# A nanobody on the helical face of a BON domain

The surface covered by this nanobody lay mainly along two helical stretches and an adjoining loop of a BON domain-containing protein from Sinorhizobium. It mixed small polar side chains, hydrophobic patches and several charges.

Target sequence: MILVTHDPSRQNCQGSDSASLIASVRCAIASEVPFDVTNLSYRVLGDSIVIEGNVVKRSDAELIHRIAEDIAGQGRVIMRVGGINH

Starting nanobody: QVQLVESGGGVVQAGGSLRLSCAASGSDISNYFMAWYRQAPGNVRRLVAAISSRNGNTNYEDSVRGRFTISRDNAENTVSLQMNSLKPEDTAIYYCNVLSVDYDTGSVSSSWGQGTQVTVSS

A model of the two together, with the target as the first chain:
Amino acid sequence: MILVTHDPSRQNCQGSDSASLIASVRCAIASEVPFDVTNLSYRVLGDSIVIEGNVVKRSDAELIHRIAEDIAGQGRVIMRVGGINH
Amino acid sequence: QVQLVESGGGVVQAGGSLRLSCAASGSDISNYFMAWYRQAPGNVRRLVAAISSRNGNTNYEDSVRGRFTISRDNAENTVSLQMNSLKPEDTAIYYCNVLSVDYDTGSVSSSWGQGTQVTVSS
Repeated sequence: MILVTHDPSRQNCQGSDSASLIASVRCAIASEVPFDVTNLSYRVLGDSIVIEGNVVKRSDAELIHRIAEDIAGQGRVIMRVGGINH
Repeated sequence: QVQLVESGGGVVQAGGSLRLSCAASGSDISNYFMAWYRQAPGNVRRLVAAISSRNGNTNYEDSVRGRFTISRDNAENTVSLQMNSLKPEDTAIYYCNVLSVDYDTGSVSSSWGQGTQVTVSS
């Protein structure tokens, strides 16, 4: 219920306490990529982060993956991000 | 290749202060993403504070906002974390991290320090 009244995807590098790994990964991505990532969603699945959504280029998805793995750990990122254009 | 050395950790009573410092060598980090993370036993490493490479904006974990201040000194090639009003729940290993993104090549370059222990006693 608390998360329903808060939209952390818009401005805040920090999420709720239950999403601290997500907040860390989201902050690094939002801070460091030169393209819009506000439509990405993040959730925890076991020991991994799942990142979902769309970006313009496949290479942008690859960059997101590399940043996320740096923070979360190798093999701990599941990408479900498609490219809109190539 | 950037090498990072943290210092300033230790044992302090609740309500006290510590200043962590992270000295970089090997490259100039003035345009890097710079961050402090912490990891308590049995927990994942989580962001404490960061400086964005693009605009220099600072961001803080909600539980430390108003108590901790991240800063950088480009002349000394360092990033620091001033920690005031320390609480027992701030006890953790603190890690310095710098990250550089080269969008043209798709490269991500990062370095992590070895960590410095901060212990806050009641």

Numbering is sequential along each chain and follows no antibody scheme. The nanobody's framework, CDR1 and CDR2 met the target helix carrying S24, A28, S31 and E32. CDR3 reached the target's loop at P34 and lay along the helix carrying D60, L63, R66, I67 and D70.

All structures and binding effects described here were computed, not measured. Each candidate was made from the best design so far, the incumbent, and compared with it.

## 1. S110T

Predicted engagement of the target by the S110T variant waned. Serine in this CDR3 position had hydrogen-bonded to target D70, and threonine kept that bond while adding packing against the same residue. Elsewhere, binder Y103 traded its hydrogen bond to target D60 for one to the E32 backbone. The extra methyl group may have nudged the whole loop. The starting design remained the incumbent.

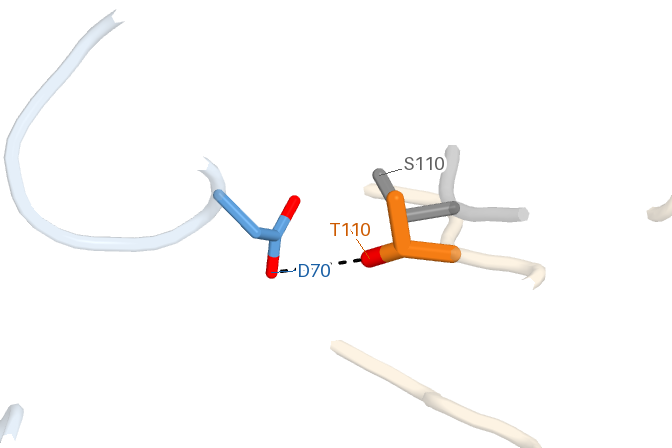
S110T beside target D70, with the old side chain in gray, the new one in orange and the target in blue. Throughout, dashed lines are the polar contacts of just the one model drawn; the text follows the consensus of the predictions, so the two can differ.

## 2. L99W

For L99W, the model reported severely impaired binding. The CDR3 leucine had rested against target E32, but with tryptophan the nanobody could not be placed reliably. The large, rigid indole probably needed more room than the site offered, and the swap was dropped.

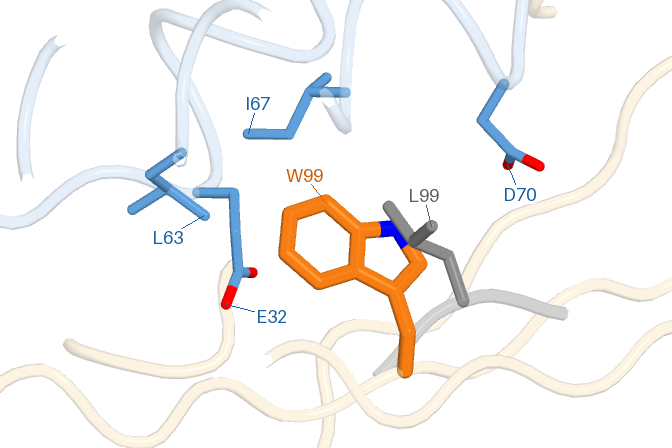
L99W with target E32, L63, I67 and D70.

## 3. S52T and N59T

My read on the prediction for S52T with N59T was a probable loss in affinity. In CDR2, S52 had hydrogen-bonded to target S31, and N59 had touched target C13. The candidate gave no dependable structure. Threonine's branching near the backbone may have fitted poorly at either site, but the two effects could not be separated. Neither swap was kept.

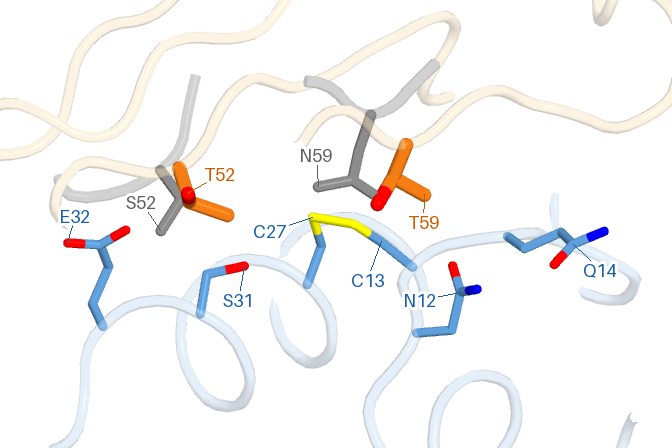
S52T and N59T with target residues including C13, C27, S31 and E32.

## 4. F33Y and G106A

Modelled binding of the target improved after F33Y and G106A. In CDR1, tyrosine covered target A28, S31 and E32 just as phenylalanine had. In CDR3, alanine preserved glycine's backbone hydrogen bond to target R66.

These unchanged contacts did not explain the gain. A hydroxyl might have suited the partly polar surface, or alanine might have steadied the loop, but neither swap could be credited alone. Both passed into the new incumbent.

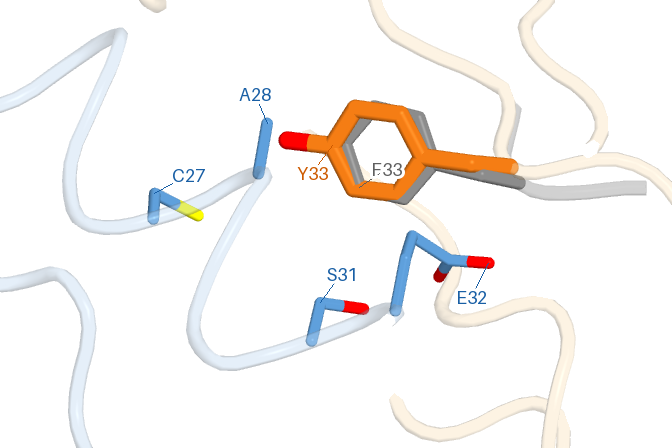
F33Y with target C27, A28, S31 and E32.

## 5. Y33V

Engagement of the target by the Y33V variant was predicted to fall sharply. The CDR1 ring had spread across target A28, S31 and E32, whereas valine yielded no trustworthy pose. Small side chains such as alanine and serine leave a shallow surface on a helix, which a broad ring could presumably cover and a short branch could not. The binder kept Y33.

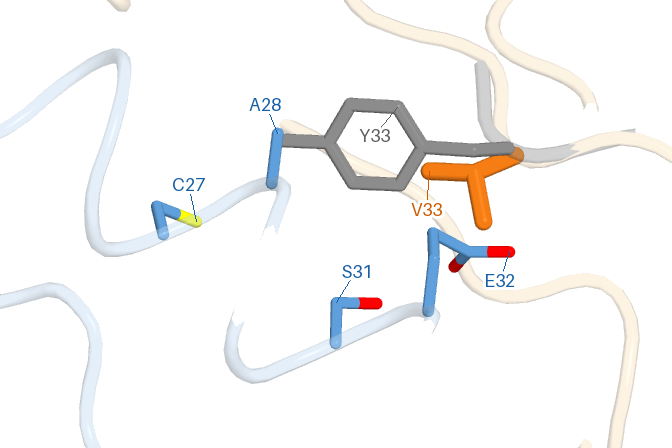
Y33V laid onto the earlier design's pose, with target C27, A28, S31 and E32.

## 6. N97S

Model output for N97S showed essentially unaltered binding. This CDR3 asparagine had only grazed target D70, and serine made no lasting contact with the target. Shortening one polar side chain to another apparently mattered little where so little contact was at stake. The incumbent stayed, with N97.

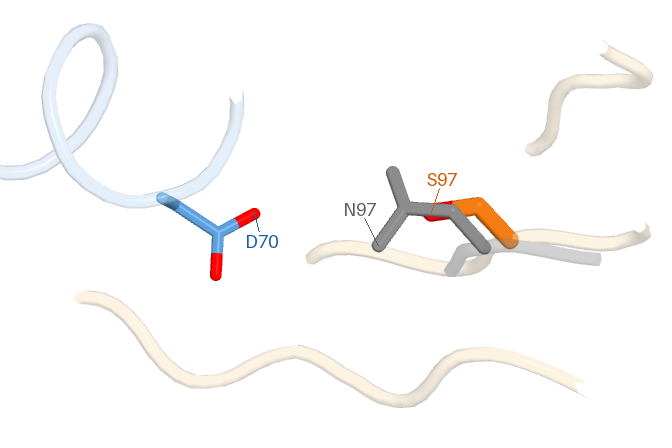
N97S with target D70.

## 7. N97T and L99E

I read the prediction for N97T with L99E as probably a large loss in affinity. In the incumbent's CDR3, L99 now lay against target D70, with N97 at the margin of the same residue. The candidate had no reliable pose to inspect. Placing glutamate near an aspartate could have caused repulsion, although a contribution from the threonine could not be excluded. Both swaps were discarded.

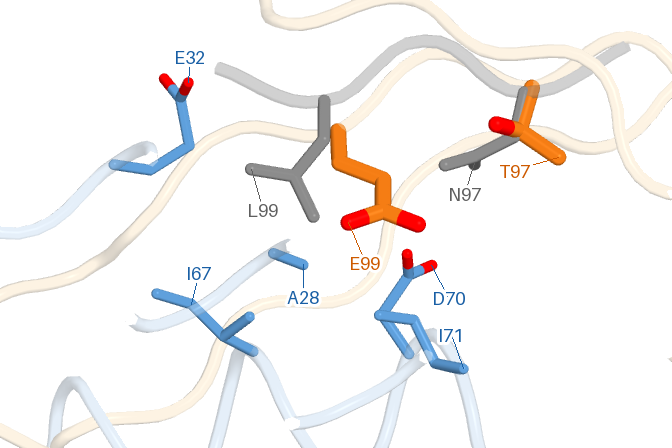
N97T and L99E laid onto the earlier design's pose, with target A28, E32, I67, D70 and I71.

## 8. S53G

Computed binding of the target improved greatly after S53G. The CDR2 serine had hydrogen-bonded to target E32 through both side chain and backbone, and glycine kept only the backbone bond. Its neighbours, however, gained contacts. Binder S52 moved a hydrogen bond from target S31 to E32, while binder R54 settled against E32 and bonded to the backbone of target V33.

Glycine takes little space and allows unusual backbone angles, so it may have let the loop fit more closely. Giving up a hydrogen bond can be worthwhile when the surrounding residues benefit. This candidate became the incumbent.

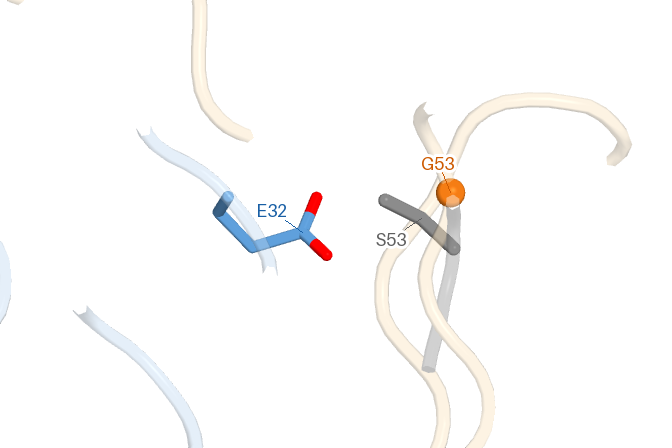
S53G with target E32.

## 9. Y33F and Y103R

Predicted engagement waned steeply with Y33F and Y103R. Binder Y33 had covered target C27, A28, S31 and E32. In CDR3, Y103 had touched target P34, F35 and L63 and hydrogen-bonded to D60. No credible complex emerged for the candidate.

Phenylalanine had already been accommodated at position 33 in the starting design, so suspicion fell on the charged arginine in a largely hydrophobic site, though the pair could not establish this. Both tyrosines stayed.

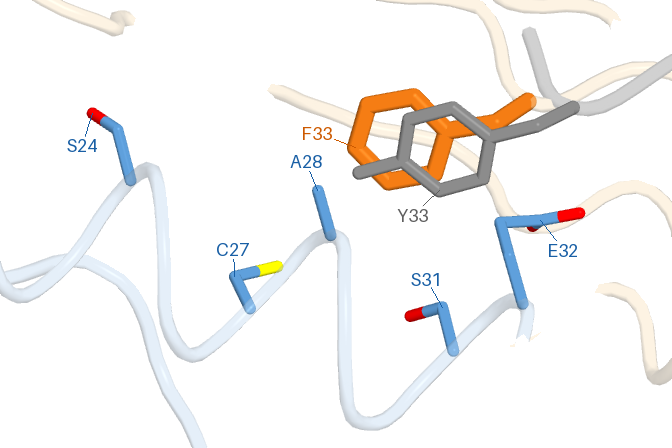
Y33F with target S24, C27, A28, S31 and E32.

## 10. Y103D

The model indicated impaired binding for Y103D. Aspartate in this CDR3 position still touched target P34, but lost tyrosine's contacts with F35 and L63 and its hydrogen bond to D60. It was probably too short to bridge the target's loop and helix, and its charge was an unlikely match for D60. The incumbent held.

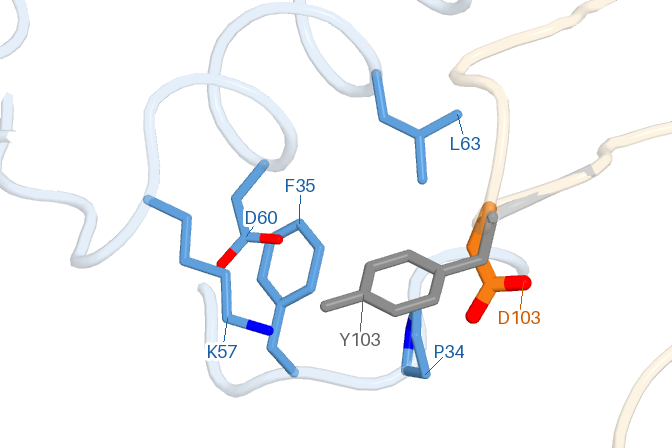
Y103D with target P34, F35, K57, D60 and L63.

## 11. S52D

My read on S52D was probably a major loss in predicted affinity. The CDR2 serine had hydrogen-bonded to target E32 and the backbone of S31. Aspartate bonded to S31 but brought its negative charge close to E32.

The nanobody shifted, gaining framework contacts with target S24 and I71 while binder G53 and R54 lost their hold on E32. Repulsion between the carboxylates plausibly dislodged the loop. The swap was rejected.

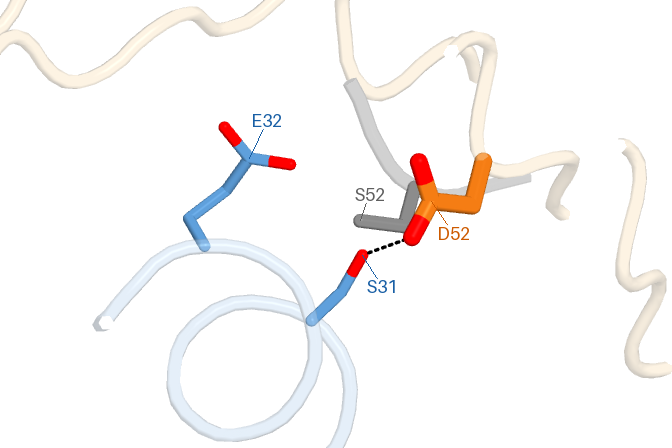
S52D with target S31 and E32.

## 12. R54Y

Modelled binding deteriorated after R54Y. The CDR2 arginine had run along target E32, V33 and P34 and hydrogen-bonded to the V33 backbone. Tyrosine retained only the P34 contact, although binder S52 gained some packing against target S31. A rigid ring seemingly could not follow the end of the helix as the long, flexible arginine had, and it offered no positive charge near E32. R54 was retained.

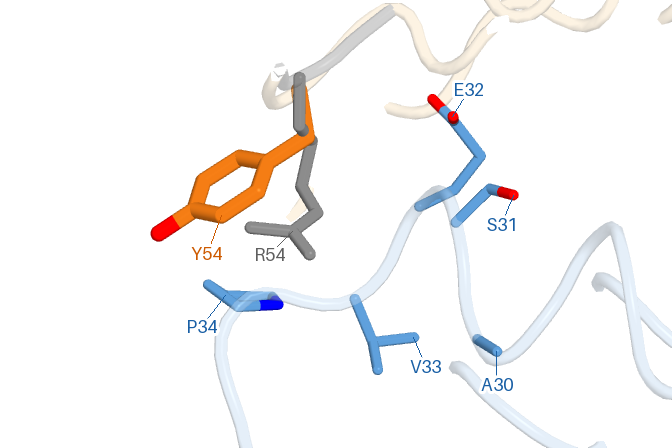
R54Y with target A30, S31, E32, V33 and P34.

## 13. A106Y

Engagement of the target by the A106Y variant intensified in the prediction. The CDR3 backbone bond to target R66 survived, and where alanine had touched target L63, tyrosine reached S59.

Other CDR3 contacts changed too. L99 met target I71, and Y103 bonded to the target's E32 backbone while leaving F35. Binder V101 withdrew from target E32 and L63. The gain could have come from the ring's longer reach, this resettling, or both. A106Y was carried into the new incumbent.

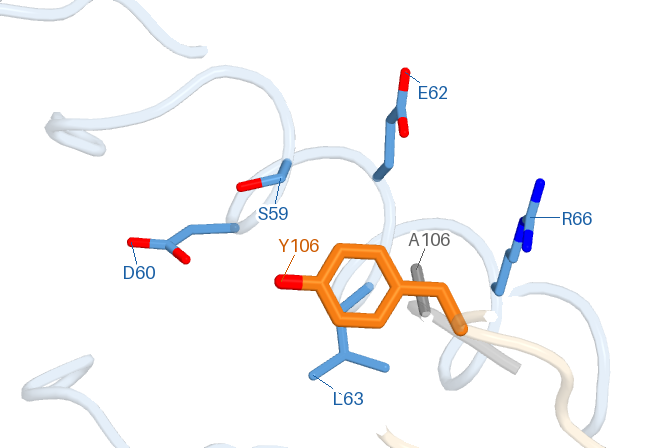
A106Y with target S59, D60, E62, L63 and R66.

## 14. S52A and Y103L

Model output for S52A with Y103L pointed to weaker binding. In CDR2, alanine touched target S31 but could not reproduce serine's hydrogen bonds to E32 and the S31 backbone. In CDR3, leucine met target P34 in place of tyrosine's L63 contact and bond to the E32 backbone.

Binder R54 also lost its packing along target E32 to P34, though Y106 gained a hydrogen bond to target D60. Each swap removed a hydroxyl, and either or both might have been responsible. Neither was adopted.

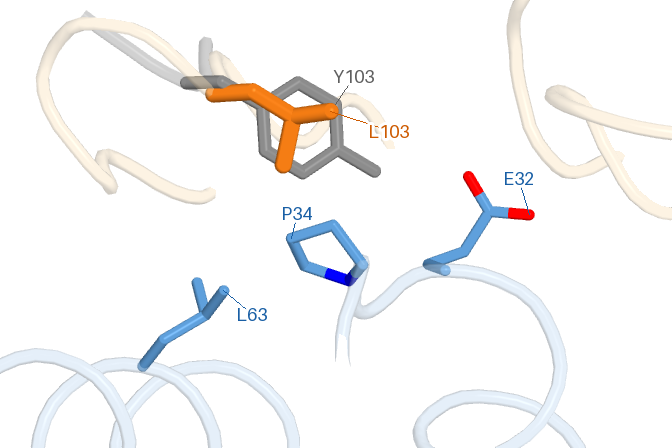
Y103L with target E32, P34 and L63.

## 15. Y33R and T105E

I took the computed result for Y33R with T105E as a probable steep drop in affinity. Arginine in CDR1 still reached target A28 and E32 but no longer covered C27 and S31, and framework Y37 lost its packing on target S24. In CDR3, T105 had made a backbone hydrogen bond to target R66, whereas glutamate found no stable partner despite its complementary charge. The damage may therefore have come from both helices. The incumbent was unchanged.

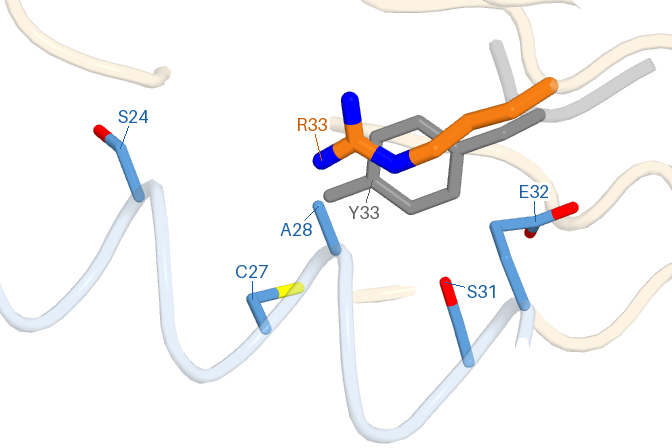
Y33R with target S24, C27, A28, S31 and E32.

## 16. Y103W

Predicted binding deteriorated severely after Y103W. Tryptophan in CDR3 kept the contact with target L63 and added P34, but lost tyrosine's hydrogen bond to the E32 backbone. Binder R54 lost its bond to target V33 and binder L99 left target I71, even as V101 regained target E32 and L63. The bulkier ring, lacking a hydroxyl, apparently disturbed more than its packing repaid. The swap was not kept.

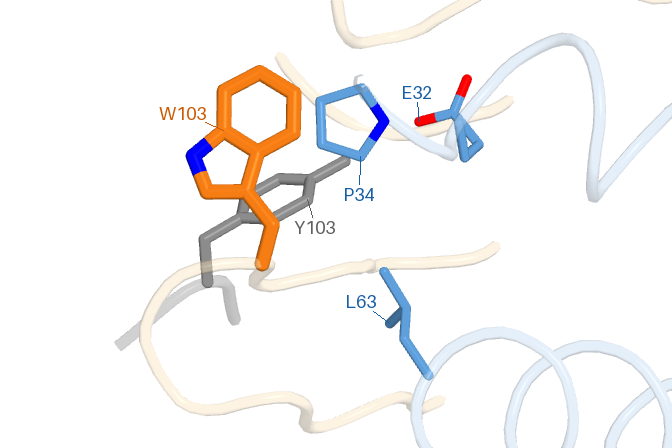
Y103W with target E32, P34 and L63, the old binder laid onto the new pose.

## What the predictions favored

The best design was candidate 13, which carried F33Y, S53G and, by way of alanine, G106Y. Its predicted binding was far better than that of the start, and its interface was modelled with confidence.

Final nanobody: QVQLVESGGGVVQAGGSLRLSCAASGSDISNYYMAWYRQAPGNVRRLVAAISGRNGNTNYEDSVRGRFTISRDNAENTVSLQMNSLKPEDTAIYYCNVLSVDYDTYSVSSSWGQGTQVTVSS

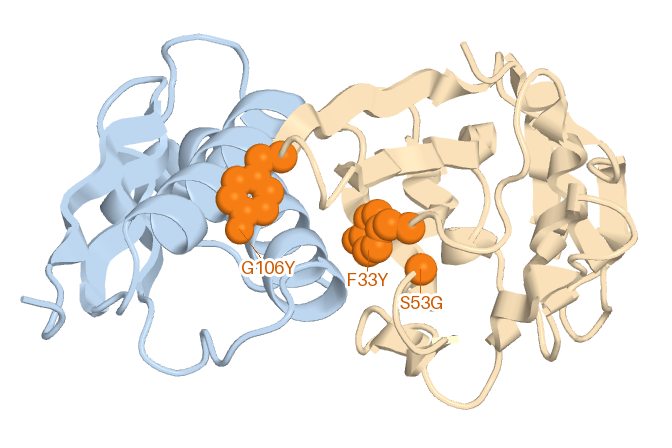
The final complex, with the target in pale blue, the binder in pale orange and side chains that differ from the start as orange spheres.

Around target S31 and E32, the predictions favored an aromatic ring at binder position 33, a small neutral hydrogen-bond donor at 52, glycine at 53 and a long, flexible arginine at 54. Framework Y37, V44, R46 and L47 covered the earlier part of that helix but were never varied.

Along the other helix, they favored leucine at binder position 99, tyrosine at 103 to combine packing with a hydrogen bond, tyrosine at 106, and serine at 110 facing target D70. The backbones of binder residues 105 and 106 held target R66, while the untested V101 and V108 covered target I67.

The predictions argued against acidic side chains facing the target's acidic residues, tryptophan at binder positions 99 or 103, and removal of the ring at 33. Above all, they favored preserving the network of hydrogen bonds around target E32.